The target was an SH3 domain-containing protein from Flavobacteriales.

Target sequence: MKIKLLKILEDYKTKYENPMVLNIGEKVKLGQEEKEEKWKGWIWAESATNQGWVPIQILALGEDNKTATILEFYSSKELNVKKGDLVEKIKSLNGWTWVKNLKTGNEGWIPDEIIG

Starting minibinder sequence: QPSPELSPSEERLARAEAEALIERFERRLAEASGGEPREEERIVARNAARIVLEARRELGIDLDPDRFLRLLASEDDNDAPLRYFEEAYRRAQ

In silico complex, binder last:
């Protein structure tokens, strides 16, 4: 089903103030992968201007596995939500879901654990 | 996969339908608050119109537009639009 509406089950407040934005074709330097099982699939990446966690699905690894080229537009922005908020699911990757709050228009990642 | 399926005239009609529904929803919400639509009302109107039209087009679900708008705009019960959508979805199965 293309449209999926979800209810927020628990408050979530981001700890990141400066989300990273990456464009197609940008090159990044890779760091360590996230080791906790529930956040598996996220790797630390450094761009020219920022750094943060990036899903491995959008990376084309360089030959040395220390660099990568970005395959699609990506924002690391997380959405602040409160229990009971109604959101629309847009896409999910590696235990996180990009949602849109239909009343405010704000978008961002939230952890799958807080979604009904 | 993007869905560029429509001819130019079909696309124009679909866009006109969406714009008309958005305008109707904005007027409905602005009337309830006694003035011009505020930014949050425009956001709700646009999202409600999109969902109503996409549900019909993509899923064959006929949501009552005014009912869905009221439910989405309400501050009292954020579950109500979800319950209505799910009921309509089940009836279409």
């Amino acid at each position: 089903m293309k449209i999926k509406l979800l209810k927020i089950l628990e408050d979530y407040k981001t700890k990141y103030e400066n989300p990273m934005v990456l464009n197609i074709g940008e090159k990044v330097k890779l760091g360590q992968e996230e080791k906790e099982e529930k956040w598996k699939g996220w790797i630390w990446a450094e761009s020219a201007t920022n750094q943060g966690w990036v899903p491995i699905q959008i990376l084309a690894l360089g030959e040395d596995n220390k660099t990568a080229t970005i395959l699609e537009f990506y924002s690391s922005k997380e959405l602040n939500v409160k229990k009971g908020d109604l959101v629309e699911k847009i896409k999910s990757l590696n235990g996180w879901t990009w949602v849109k709050n239909l009343k405010t228009g704000n978008e961002g990642w939230i952890p799958d654990e807080i979604i009904g | 996969q993007p869905s560029p399926e429509l001819s130019p005239s079909e696309e124009r009609l679909a866009r006109a339908e969406a714009e008309a529904l958005i305008e109707r929803f904005e007027r409905r919400l602005a009337e309830a608050s006694g003035g011009e639509p505020r930014e949050e009302e425009r956001i709700v109107a646009r999202n409600a119109a999109r969902i109503v039209l996409e549900a019909r087009r993509e899923l064959g679900i006929d949501l009552d537009p005014d009912r869905f708008l009221r439910l989405l705009a309400s501050e009292d019960d954020n579950d109500a639009p979800l319950r209505y959508f799910e009921e309509a979805y089940r009836r279409a199965q």

All structures and effects described here were predicted, and none rests on a binding measurement.

The first mutant combined N47M in helix 2 of the binder with L72D in helix 3, and was predicted to bind far more weakly than the starting design. N47 had hydrogen-bonded to target K100 and the backbone of L102, and both binder residues had packed against L102. The mutant could not be placed reliably on the target. Methionine cannot reproduce those hydrogen bonds, and aspartate puts a charge beside a hydrophobic side chain, so either could have been responsible. The starting design remained the parent, the best design so far and the basis of the next mutant.

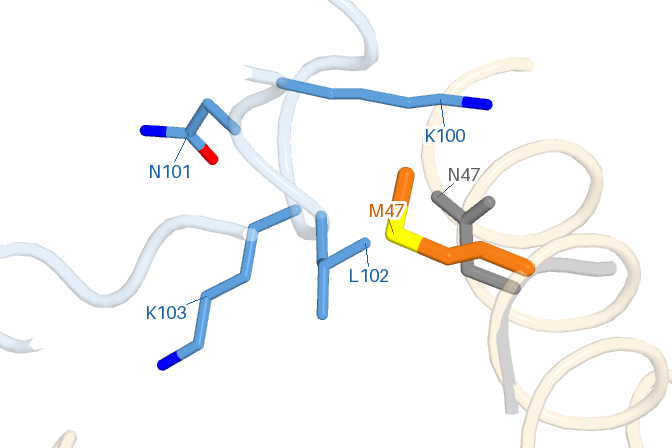
N47M overlaid on the parent's pose near target K100, N101, L102 and K103, with the old side chain in gray, the new one in orange and target residues in blue. The close-ups each come from a single predicted structure, whose polar contacts are dashed; the description keeps to bonds found in a majority of the models.

In the modelled complex, the E40D mutant bound about as favorably as the parent and was not kept. Both acidic side chains only grazed target K103, so shortening this helix 2 residue had little to disturb.

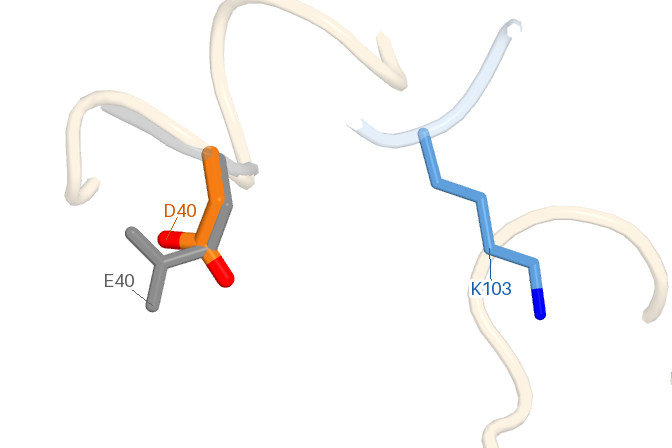
E40D beside target K103.

The model suggested that V44I and L59E, both in helix 2, together greatly enhanced recognition of the target. I44 packed against target K103 as valine had. L59 had touched only target M1, whereas E59 lay against M1 and K2 and hydrogen-bonded to the backbone of K2 and I3. A carboxylate can accept hydrogen bonds from exposed backbone amides, which leucine cannot, and this may have secured the target's N-terminus. Neither mutation was tested alone, however. The double mutant became the parent.

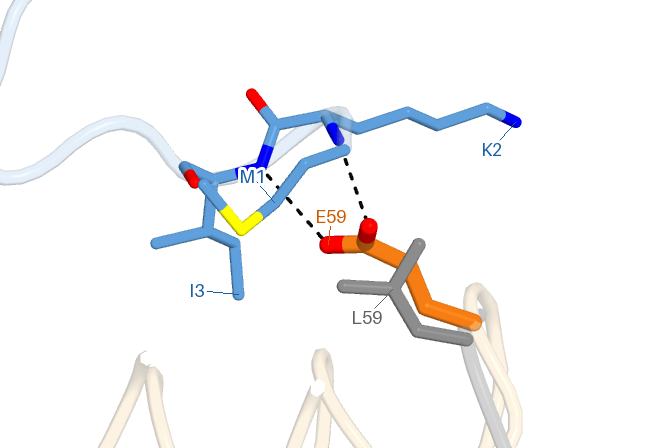
L59E with target M1, K2 and I3.

The prediction for Y89R, in helix 4, was a gain in affinity. The tyrosine had packed against target M1, while the arginine hydrogen-bonded to the backbone of I3 and sat near the like charge of K2. A flexible polar side chain may have suited this chain end better than an aromatic ring, although the contacts alone did not establish why. Y89R was carried forward.

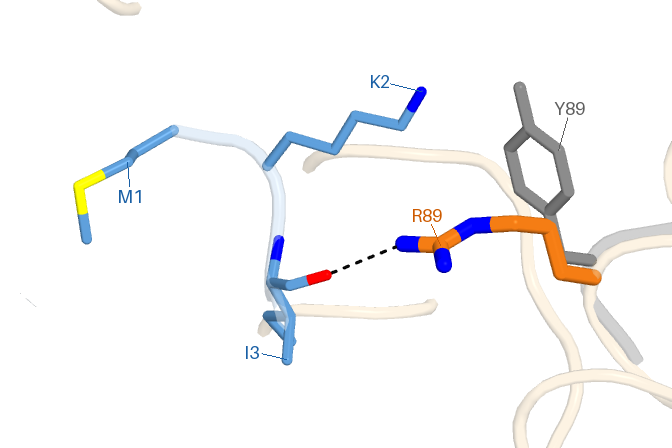
Y89R with target M1, K2 and I3.

Introducing E58G into helix 2 was expected to leave binding essentially intact. The glutamate had hydrogen-bonded to the backbone of target M1, and glycine made no lasting contact. That bond, at the very tip of the target chain, was apparently dispensable. The parent was retained.

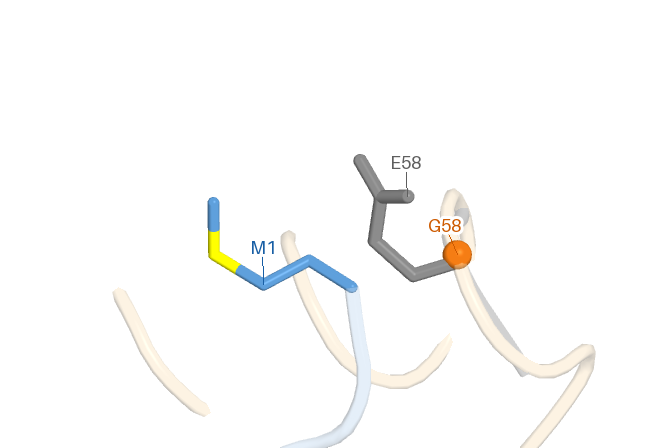
E58G beside target M1.

The S9E mutant bound about as well as the parent in the computed complex and was set aside. Neither residue at this helix 1 position engaged the target, so the added charge had no partner there.

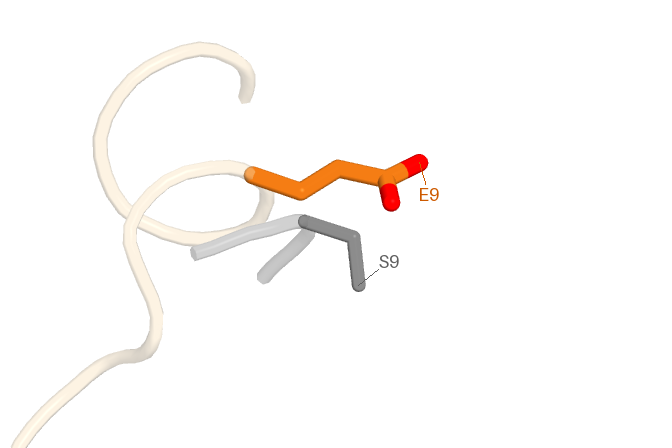
S9E, with no target residue close enough to be shown.

According to the model, F85I in helix 4 hindered recognition of the target. Phenylalanine had packed against both I3 and L5 of the target, but isoleucine reached only L5. The smaller, branched side chain probably could not span the two, suggesting that size and shape mattered here as well as hydrophobicity. F85 was retained.

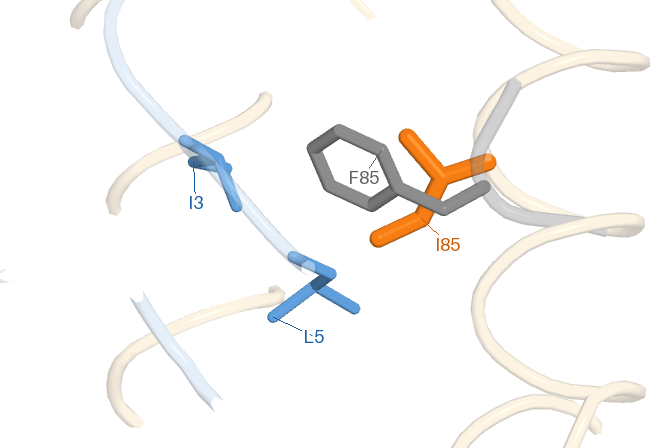
F85I with target I3 and L5.

For P4S in the binder's N-terminal loop, paired with A20I in helix 1, the prediction was no real difference in affinity. Neither position was in regular contact with the target before or after mutation, and the pair was not adopted.

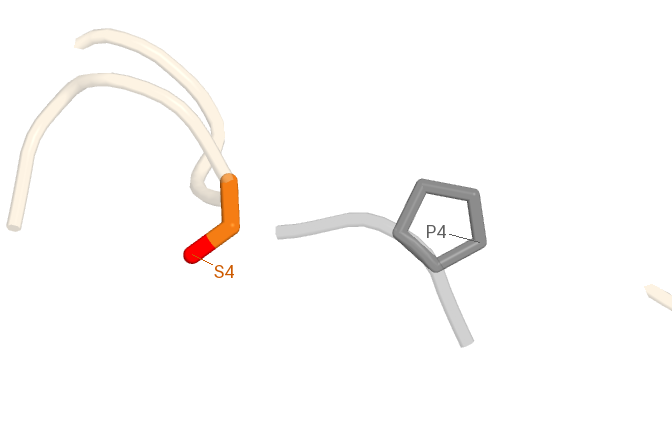
P4S, with the parent overlaid on the mutant's pose and no target residue within range.

Introducing R89E into helix 4 was predicted to leave binding about where it was. The charge reversal removed both the hydrogen bond to the target's I3 backbone and the like-charge pairing with K2, and glutamate formed no persistent contact in their place. The two effects may have cancelled, or the earlier gain may have come mostly from removing tyrosine. Either way, arginine did not appear essential, though it stayed in the parent.

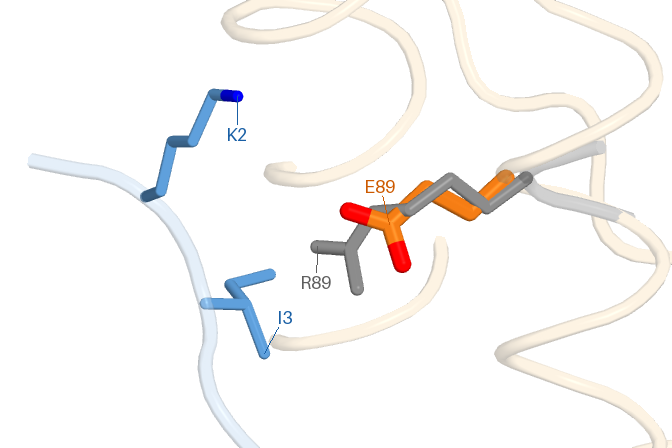
R89E near target K2 and I3.

In the modelled complex, a mutant carrying L72D in helix 3 and S74T in the following loop bound far less favorably than the parent and was discarded. L72 had packed against target L102, and the backbone of S74 had hydrogen-bonded to K103. No reliable binding position emerged for the mutant. Threonine could in principle keep a backbone bond, and both mutants containing L72D had fared very poorly. This cast suspicion on a charge against L102, although L72D was never tested by itself.

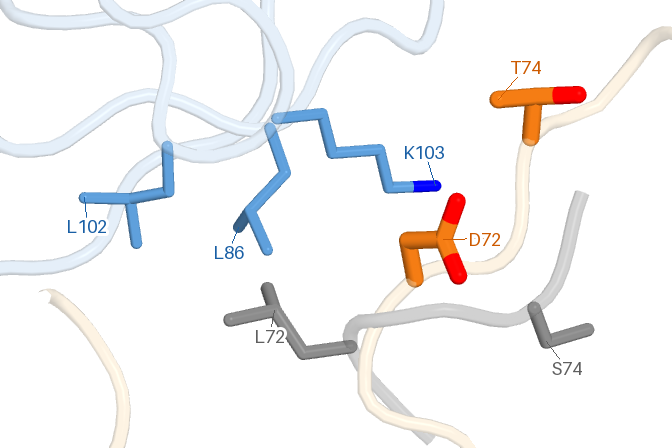
L72D and S74T overlaid on the parent's pose, with target L86, L102 and K103.

The model indicated that D66E in helix 3, together with P81L in helix 4, enhanced recognition of the target. Position 66 stayed clear of the interface, and L81 packed against target L86 as proline had. Nearby, binder L82 gained contact with target K7 and L86, and binder L72 with K103, while binder D79 stopped packing against K7. Leucine offers more nonpolar surface than proline and fits a helix more readily, so it may have let helix 4 settle closer, but its effect was not separated from that of D66E. Both mutations entered the parent.

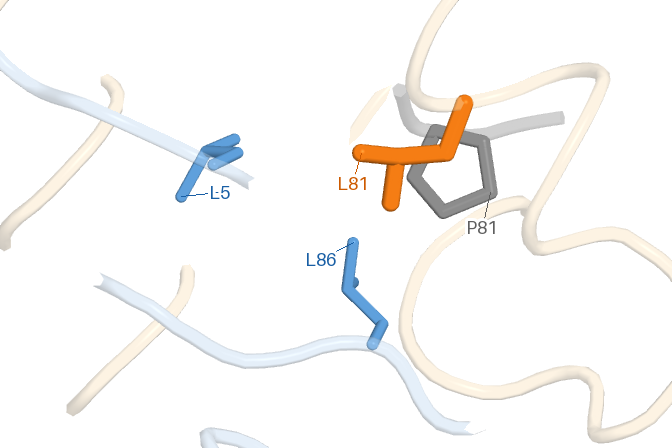
P81L with target L5 and L86.

L13A probably made no real difference to affinity, according to the prediction. This helix 1 position had no sustained contact with the target as either leucine or alanine, so trimming it cost no interface packing. The parent was unchanged.

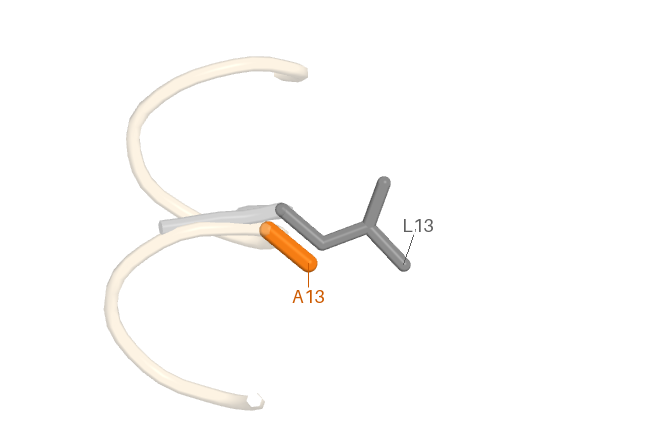
L13A, with no target residue near enough to be drawn.

Introducing S74G in the loop and L81G in helix 4 was predicted to lower binding. G74 kept the hydrogen bond to target K103, which required only the binder's backbone. G81 lost its hold on target L86, and binder L72 no longer packed against K103. The missing leucine side chain was a plausible cause, although two glycines could also have loosened the loop and helix. Neither mutation was kept.

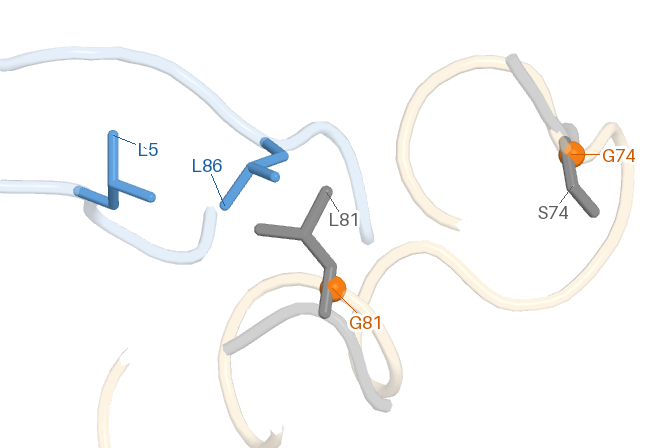
S74G and L81G, with target L5 and L86.

The I51P mutant, altered in helix 2, bound far less favorably than the parent in the computed complex. Isoleucine had bridged target I3 and L102, whereas proline touched only L102. The binder shifted on the target, bringing its F68 against target L5 and breaking the backbone hydrogen bond from S74 to K103. Proline lacks the amide hydrogen needed within a helix, so it probably distorted helix 2 as well as reducing the packing. I51 was retained.

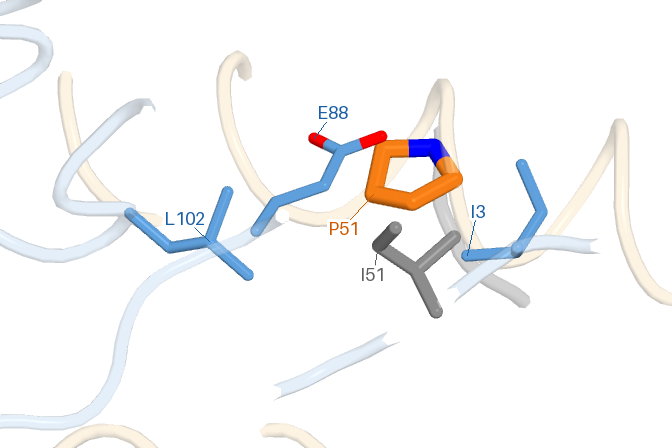
I51P with target I3, E88 and L102.

The model suggested that E40P in helix 2, combined with D62E in a loop, had little effect on recognition. Proline brushed target K103 just as glutamate had, and position 62 remained off the interface. Proline was thus tolerated at this peripheral site, unlike at position 51, but the pair was not carried forward.

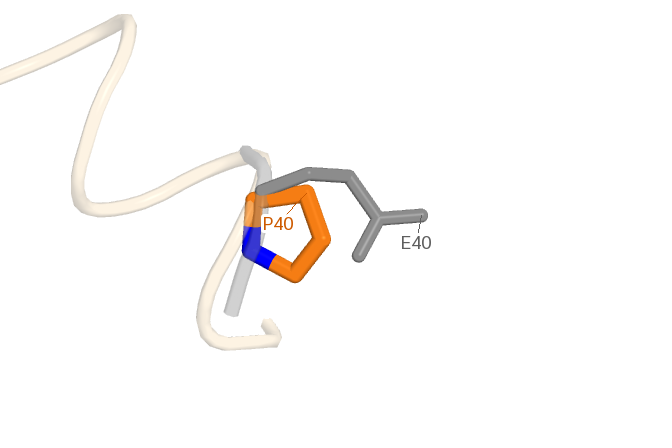
E40P, with no target residue close enough to appear.

The expectation for E11Q was no real change in affinity, and it was not adopted. It removed a charge from helix 1, where neither side chain had a stable partner on the target.

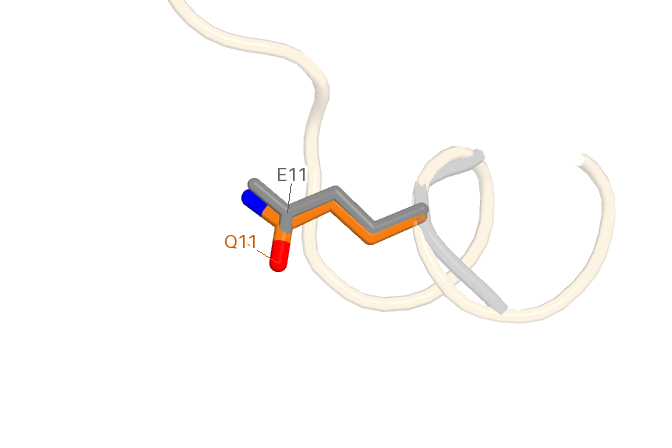
E11Q, with no target residue in range.

Introducing S9E in helix 1 together with E40P in helix 2 was predicted to leave binding intact. As in the earlier mutants, E9 stayed away from the target and P40 only skimmed K103. The parent was retained.

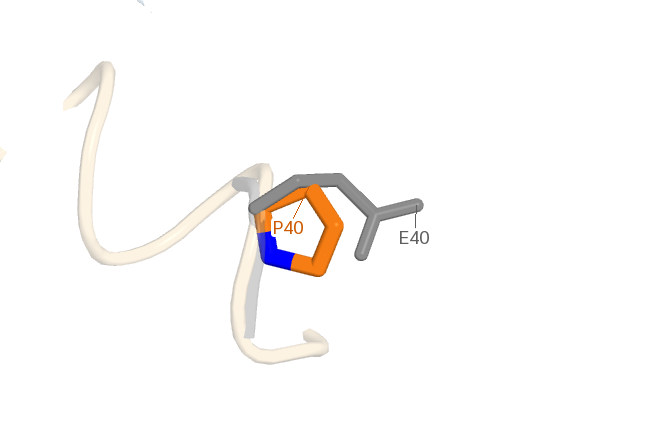
E40P, shown with no target residue within drawing distance.

The best design overall carried V44I, L59E, D66E, P81L and Y89R. It had a confidently modelled interface and was predicted to bind far better than the starting design.

Final minibinder sequence: QPSPELSPSEERLARAEAEALIERFERRLAEASGGEPREEERIIARNAARIVLEARREEGIDLDPERFLRLLASEDDNDALLRYFEEARRRAQ

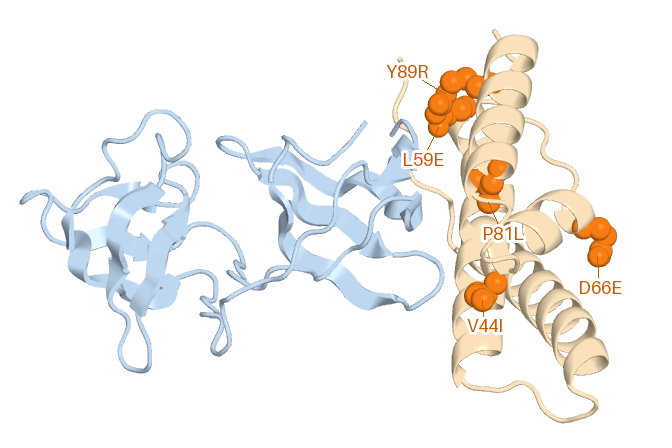
The final complex, with the target in pale blue, the binder in pale orange and side chains that differ from the start as orange spheres.

Against this target, the predictions favored substantial nonpolar side chains over two neighboring surfaces. Binder I51 and L72 covered target L102, with I44 and L72 against K103 and I43 against T104. On helix 4, L81, L82 and F85 covered target L5 and L86, and the ring of F85 also reached I3.

Polar residues surrounded this packing. Binder N47 hydrogen-bonded to target K100 and the L102 backbone, and binder N78 to K103 and the G84 backbone. Binder R50 and D79 formed salt bridges with target E88 and K7, respectively, though N78, R50 and D79 were never varied. At the target's N-terminus, the favored design had a hydrogen-bond acceptor, glutamate, at binder position 59, and either arginine or glutamate did well in place of tyrosine at 89.

The predictions disfavored proline at 51 and the smaller isoleucine at 85. On the evidence of double mutants only, they also argued against aspartate at 72, loss of N47, and glycines at 74 and 81. The mutations tried in helix 1 and at positions 4, 40, 58 and 62 made little predicted difference.